Engineer: The target is the chromosome partition protein Smc from Burkholderiaceae: MENTPVLGNFQINLPAPNGASLSVSGYIYGDESLTSLTERMDMLREALESQQRALELPVLEERLVQLERTREQVMSAYADLLEKQKQKQLATTEKPHLRNYPLQIKQIEEEIAKGRSKVAEFRKAA

The starting nanobody, numbered sequentially along its chain, is: QVQLVESGGGLVQPGRSLRLSCAASGYNIEYYIMAWYRQAPGKQRELVASILPDGRTNYADSVKGRFTISRDNGKNTVYLQMNSLKPEDTAVYYCNVIIYDYWGQGTQVTVSS

The predicted pose of the binder on its target:
């Protein structure tokens, strides 16, 4: 068993959902090559990144559920608005929604597409 | 530019009521879907209630019948009336436009005997 002098330490930190962080630390040894140290740090970073993805995936999936629900609500509200317009029952205060609902639907669909792509990426990396 | 400021939280006994307010500046909430979320320590942030521009509302099952979301477009403010509070409602409460992914300080609600 060798007594290897410790020259210092390192810490690797990655962000995690809701303001948390993931971290790992280790020692820097006096008889260790720079290549060996770099390899240890890279392996630990990859392990932390894997844990980060595992923590982020359910957050992304819940966000997608919320976005899908919102899209359905807005589509229903827009359909009702169009029916009011067809029957000439649309109030003046409702007219801005004719423009805004389609824009909101487009925005929500773009966010859903981004989220689905990110979930697919995270599942491939697993 | 855009700010949402939550207020009205506090420490209350089970069975009591609180009313949360969310004052918006920098944009007009009239045209957006507004929502209340909550986050207890160690848990994911969850949707509590939402309200569409036309007044339609949606609620998490755990709060249906006890909580009411409303808005006052003239004051550019969203409210959450919380009745029959339970210890399980203890959390930091946030308001937001439902598709936005940034968060303010929130307001703490603590329900404890």
């Amino acid at each position: 068993m060798e007594n290897t002098p410790v020259l210092g330490n390192f810490q690797i930190n990655l962000p995690a959902p809701n303001g948390a962080s993931l971290s790992v630390s280790g020692y820097i040894y006096g008889d260790e090559s720079l290549t060996s140290l770099t390899e240890r740090m890279d392996m630990l970073r990859e392990a932390l990144e894997s844990q980060q993805r595992a923590l982020e995936l359910p957050v992304l999936e819940e966000r997608l559920v919320q976005l899908e629900r919102t899209r359905e609500q807005v589509m229903s509200a827009y359909a009702d608005l169009l029916e009011k317009q067809k029957q000439k029952q649309l109030a003046t205060t409702e007219k801005p929604h004719l423009r805004n609902y389609p824009l909101q639907i487009k925005q929500i669909e773009e966010e859903i597409a981004k989220g689905r792509s990110k979930v697919a990426e995270f599942r491939k990396a697993a | 530019q855009v700010q949402l400021v939550e207020s009205g939280g506090g420490l209350v006994q089970p069975g009591r009521s609180l009313r949360l307010s969310c004052a918006a500046s920098g944009y007009n909430i009239e045209y957006y879907i507004m929502a209340w979320y909550r986050q207890a320590p160690g848990k994911q942030r969850e949707l509590v209630a939402s309200i569409l521009p036309d007044g339609r509302t949606n609620y998490a099952d755990s709060v249906k019948g006890r909580f009411t979301i409303s808005r006052d477009n003239g004051k550019n403010t969203v409210y959450l009336q919380m009745n029959s509070l339970k210890p399980e409602d203890t959390a930091v409460y946030y308001c937001n436009v439902i598709i936005y992914d940034y968060w303010g300080q929130g307001t703490q609600v603590t329900v404890s005997s």

Analyst: Every structure and binding effect discussed here is computed, not measured.

Engineer: True or false: T57Q in the binder's CDR2 with I98L in CDR3 changes predicted binding very little.

Analyst: False; predicted binding improves greatly, and this becomes the current lead. T57 has no stable contact, whereas Q57 hydrogen-bonds through its backbone to target Q73. L98 only grazes target T70, which I98 rests against. The pose shifts, adding hydrogen bonds from binder L47 to target Q66 and binder R56 to target Q73. That resettling may explain the gain, but neither mutation can be credited alone.

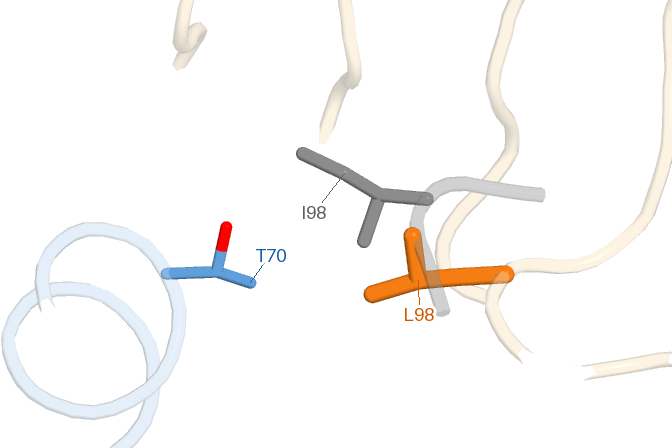
I98L beside target T70, with the old side chain gray, the new one orange and target residues blue. These views use one predicted model apiece and draw its polar contacts as dashes; the discussion ignores those that don't recur across predictions.

Engineer: Do R56W and N58Y, both in CDR2, favour binding or disfavour it?

Analyst: They strongly disfavour it in the predictions, leaving no reliable pose. In the current lead, R56 forms a salt bridge with target D80 and hydrogen-bonds to target S76, while N58 bonds to target Q66's backbone. Bulky aromatics probably cannot reproduce this polar network.

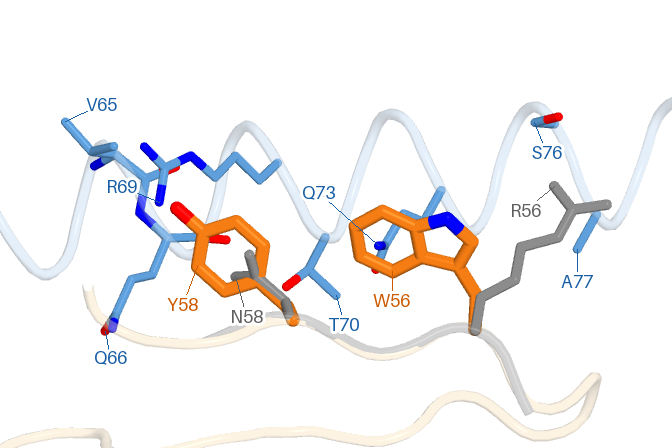
R56W and N58Y laid onto the earlier pose, near target Q66, R69, Q73 and S76.

Engineer: Is L52H with P53H, also in CDR2, a neutral change?

Analyst: No, it's predicted to be highly detrimental, with no trustworthy pose. L52 normally lies against target Q73 and V74, and P53 against target H97 and Y101. Two polar rings may fit poorly where nonpolar side chains nestle.

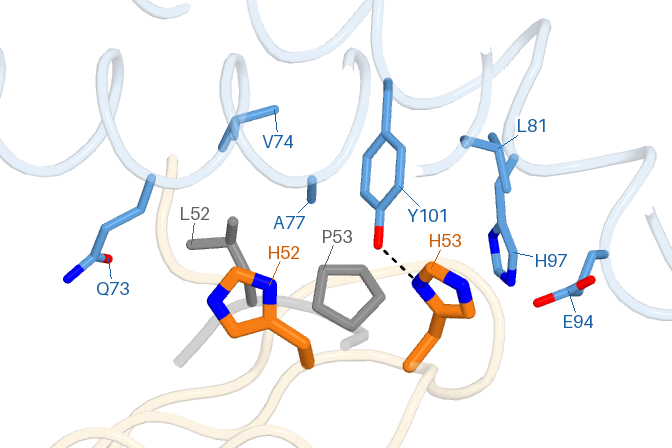
L52H and P53H near target Q73, V74, H97 and Y101.

Engineer: Does the P53W variant show enhanced affinity over the current lead?

Analyst: No, predicted affinity is greatly diminished. Tryptophan keeps proline's partners, reaches target L81 and hydrogen-bonds to target Y101. But binder L47 and R56 lose their bonds to target Q66 and Q73, suggesting that the large ring unseats the surrounding interface.

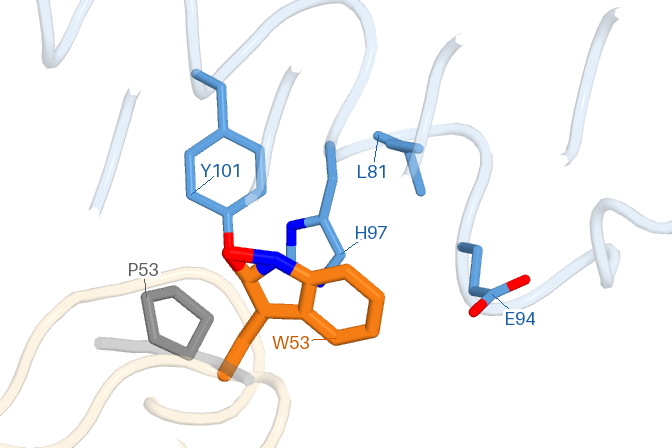
P53W among target L81, H97 and Y101.

Engineer: True or false: N58D with L98E makes little difference.

Analyst: False; modelled binding deteriorates sharply, and no dependable pose emerges. Aspartate cannot donate asparagine's hydrogen bond to target Q66's backbone, and glutamate puts a charge where leucine brushes target T70. Either could be responsible.

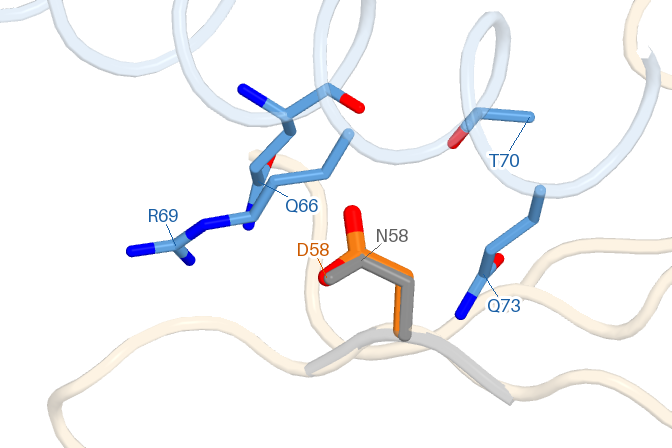
N58D laid onto the earlier pose, near target Q66 and R69.

Engineer: Do R56T and N58S favour binding or disfavour it?

Analyst: They are expected to disfavour it heavily, and the binder finds no convincing placement. Both replacements are polar but shorter, so they probably fall short of target D80 and Q66.

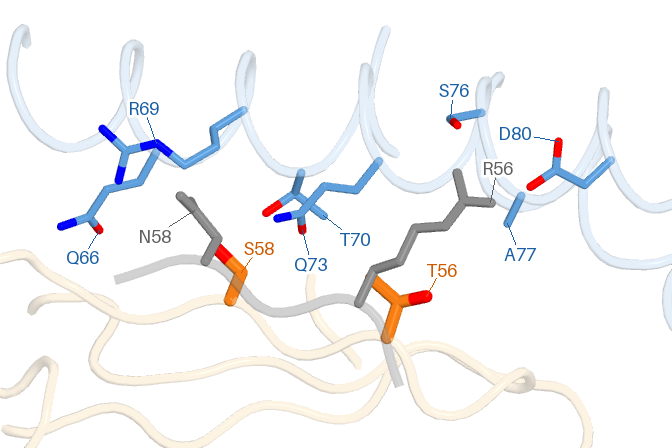
R56T and N58S near target Q66, R69, S76 and D80.

Engineer: Is L52S with I99H, in CDR3, neutral?

Analyst: No, it's computed to be very detrimental, and the pose becomes uncertain. L52 covers target Q73 and V74, while I99 leans on target I108 and E111. The variant plausibly weakens two hydrophobic contacts at once.

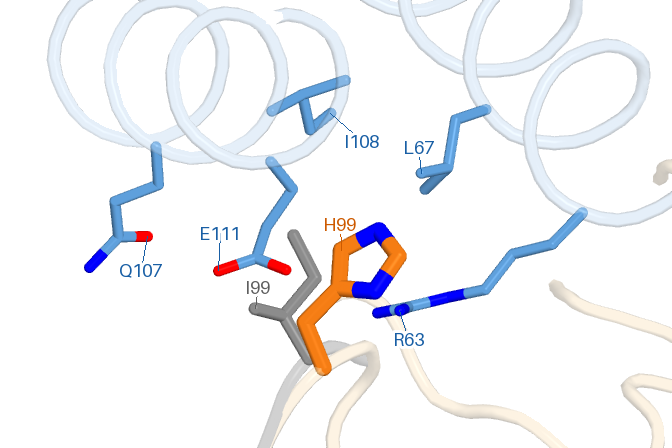
I99H laid onto the earlier pose, near target I108 and E111.

Engineer: Does Y32F in CDR1, combined with R56S, enhance affinity?

Analyst: No, predicted affinity falls steeply. F32 skims target Q104 just as tyrosine does. S56, however, gives up arginine's salt bridge, hydrogen bonds and packing, and only brushes target Q73. That makes R56S the likelier cause, though it isn't tested alone.

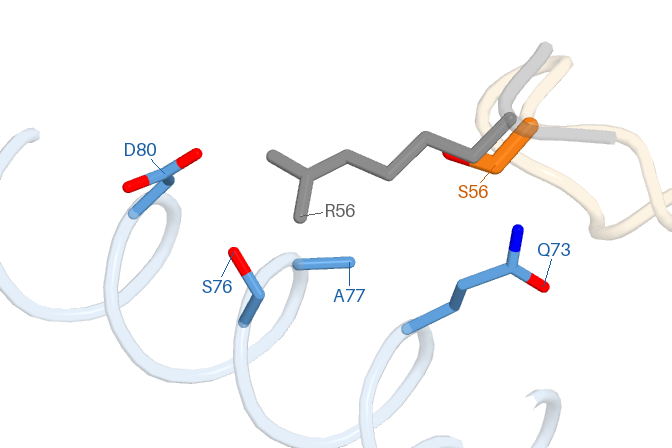
R56S near target Q73, S76, A77 and D80.

Engineer: True or false: Y31F in CDR1 with N58I leaves binding much the same.

Analyst: False; predicted binding deteriorates badly. F31 loses tyrosine's hydrogen bond to target T93's backbone and its contact with target H97. I58 trades target Q66 and R69 for packing against target Q73. Binder L47 and Q57 also lose their backbone bonds, so the damage appears widespread.

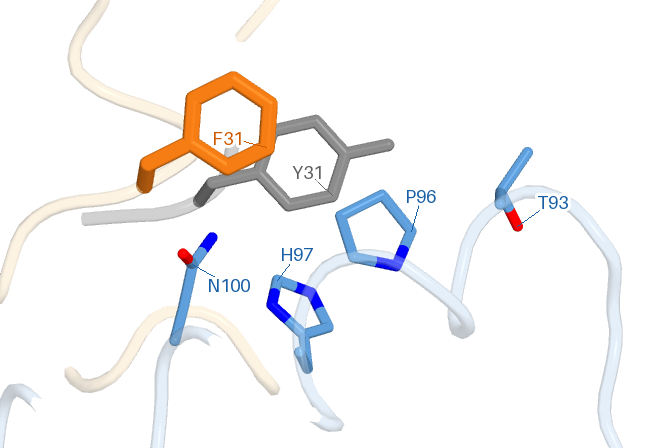
Y31F near target T93, P96 and H97.

Engineer: Do E30D and Y31N, both in CDR1, favour binding or disfavour it?

Analyst: They strongly disfavour it in the model. Position 30 makes little contact either way. N31 retains the backbone bond to target Q104 but loses tyrosine's contacts with target T93, P96 and H97, so the missing ring is the main suspect.

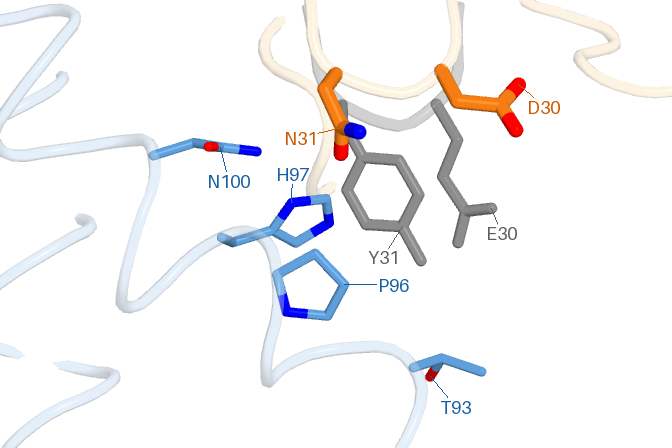
E30D and Y31N near target T93, P96 and H97.

Engineer: Is Y32L a neutral change?

Analyst: No, it's predicted to be detrimental. Both side chains only graze target Q104, so direct contacts don't explain it. Binder L47 does lose its bond to target Q66, hinting at an indirect effect.

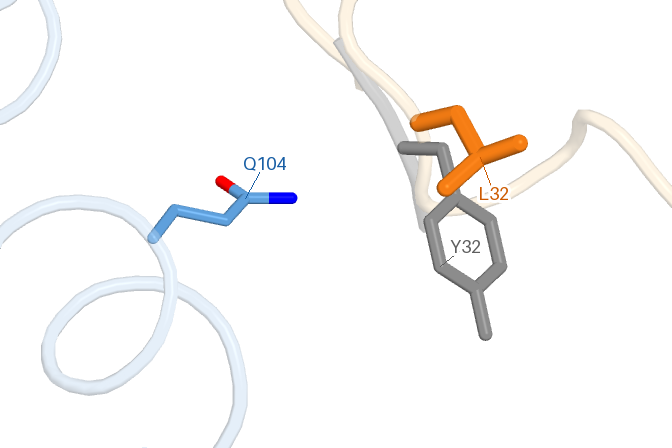
Y32L beside target Q104.

Engineer: Does the variant with P53E and N58V show enhanced affinity?

Analyst: No, predicted affinity is comparable, and the current lead stays. E53 keeps target H97, leaves target Y101 and hydrogen-bonds to target Q104. V58 loses the bond to target Q66 but packs against target R69, T70 and Q73. Gains may offset losses, so neither original residue seems indispensable.

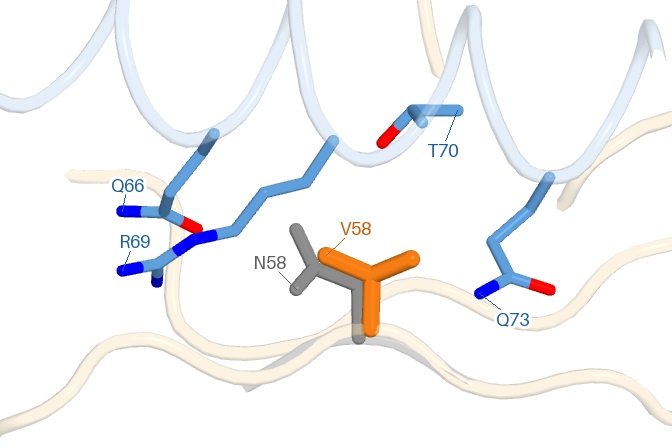
N58V among target Q66, R69, T70 and Q73.

Engineer: True or false: I99P changes binding very little.

Analyst: False; computed binding deteriorates. Proline keeps target I108 and E111, and adds target Q107 and a backbone bond to target R63. Yet the pose shifts, breaking the bonds from binder L47 and R56 to target Q66 and Q73. Proline's rigidity may force a less favourable fit.

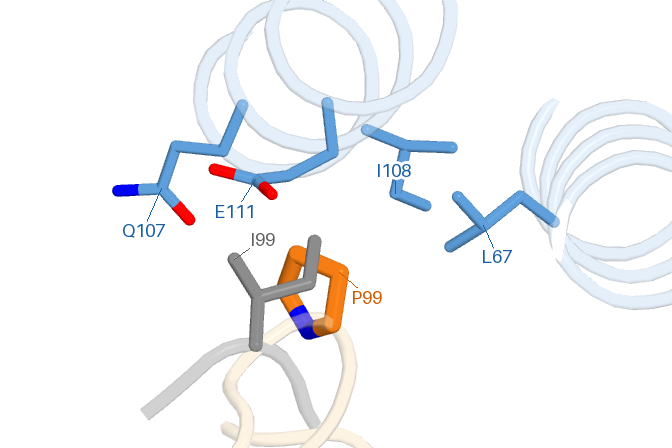
I99P beside target Q107, I108 and E111.

Engineer: Does Y31F on its own favour binding or disfavour it?

Analyst: It is predicted to disfavour it, though less than when paired with N58I. The ring still rests on target P96 and H97, but the hydrogen bond to target T93 disappears. Tyrosine's hydroxyl therefore seems useful in this design.

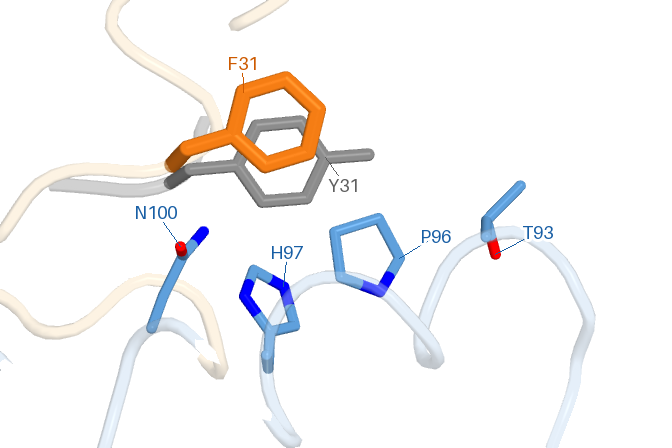
Y31F near target T93, P96 and H97.

Engineer: Is Y31S with I33V, both in CDR1, neutral?

Analyst: No, it's expected to be severely detrimental, with no credible pose. Serine removes the ring covering target P96 and H97, and valine shortens a side chain that meets target Q104. Together they probably leave CDR1 too little contact surface.

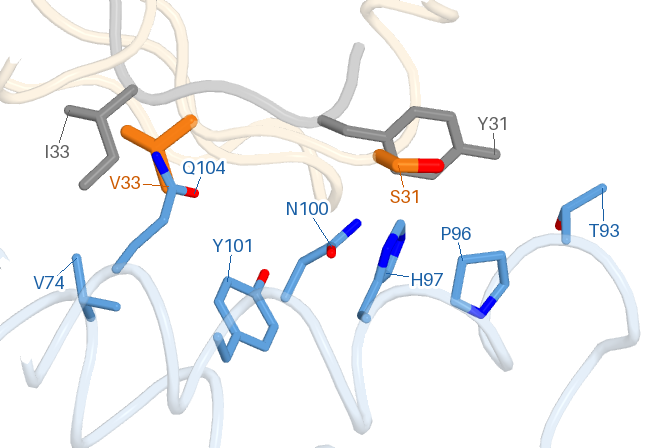
Y31S and I33V near target P96, H97 and Q104.

Engineer: Does the Q57N variant show enhanced affinity?

Analyst: Yes, predicted affinity is enhanced, and it becomes the current lead. The backbone bond to target Q73 is unchanged. The gains lie elsewhere: binder Q44, L98 and I99 pick up target E56, L67 and Q107, respectively. Perhaps the shorter amide lets the binder settle more closely.

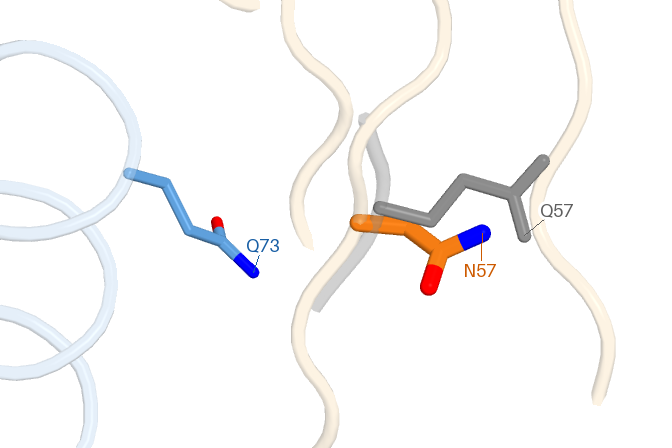
Q57N beside target Q73.

Engineer: True or false: D54E in CDR2 with L98K has little effect.

Analyst: False; modelled binding deteriorates greatly. E54 gains contacts with target H97 and Y101, which aspartate largely lacks. K98 hydrogen-bonds to target Q73 but abandons leucine's partners, target L67 and I108, and the pose shifts. As with L98E, a charge may suit this greasy patch poorly, though neither is tested alone.

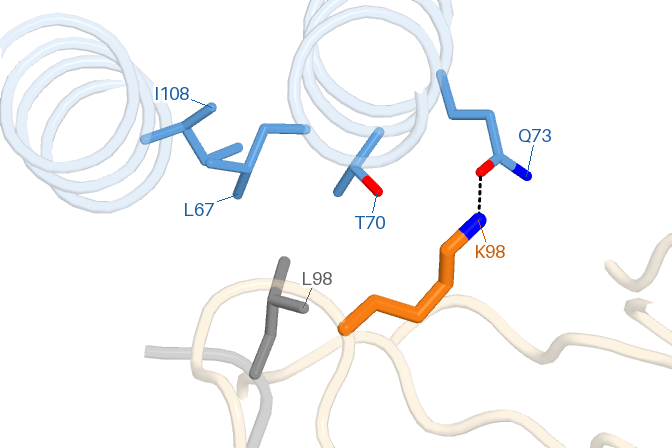
L98K among target L67, T70, Q73 and I108.

Engineer: Do L52I and Y100T, in CDR2 and CDR3, favour binding or disfavour it?

Analyst: They favour it in the predictions, and both are kept. I52 touches target Q73 and V74 as leucine does, and position 100 has no stable contact before or after. Binder R56 even loses its bond to target Q73, and binder D54 approaches the like-charged target D80. The contacts don't explain this gain.

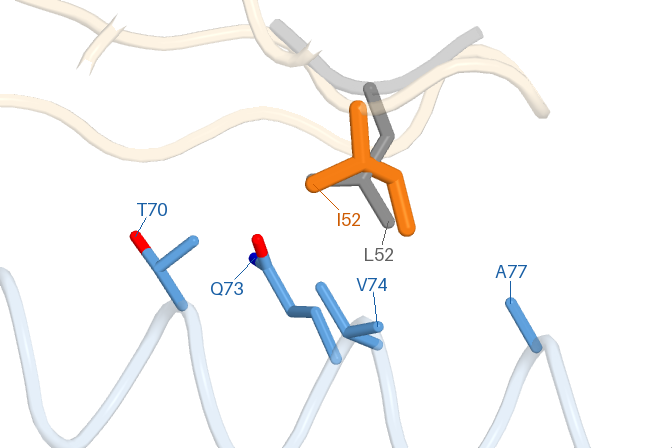
L52I near target Q73 and V74.

Engineer: Which design is best overall?

Analyst: That last variant, carrying L52I, T57N, I98L and Y100T relative to the start. It has a confidently modelled interface and far better predicted binding: QVQLVESGGGLVQPGRSLRLSCAASGYNIEYYIMAWYRQAPGKQRELVASIIPDGRNNYADSVKGRFTISRDNGKNTVYLQMNSLKPEDTAVYYCNVLITDYWGQGTQVTVSS

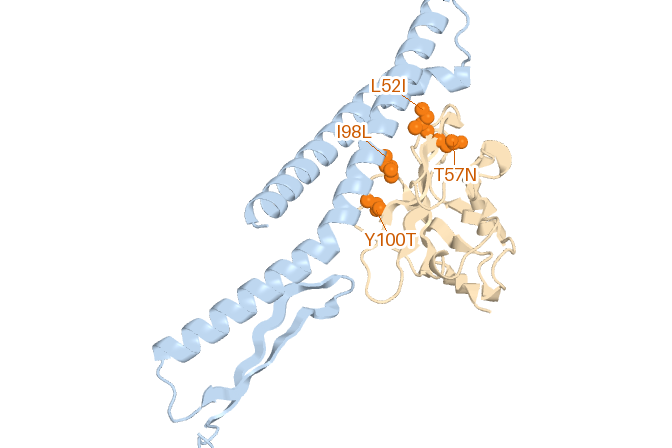
The final complex, with the target pale blue, the binder pale orange and side chains that differ from the start as orange spheres.

Engineer: What does this target want from a binder?

Analyst: The predictions favour a largely helical site gripped by all three CDRs, with framework Q44 and L47 alongside. In CDR1, they favour tyrosine at 31, covering target P96 and H97. In CDR2, they favour a branched hydrophobic residue at 52 against target V74, and arginine at 56 reaching target S76 and D80. Asparagine suits binder position 57, while 53 and 58 accept proline and asparagine or, together, glutamate and valine. In CDR3, leucine at 98 and isoleucine at 99 meet the patch around target L67 and I108.

They argue against tryptophan at binder position 53, proline at 99, leucine at 32 and losing Y31's hydroxyl. From paired mutations, they also caution against replacing binder R56, polar residues at 52 and charges at 98. Extra local contacts are not enough if the rest of the interface slips.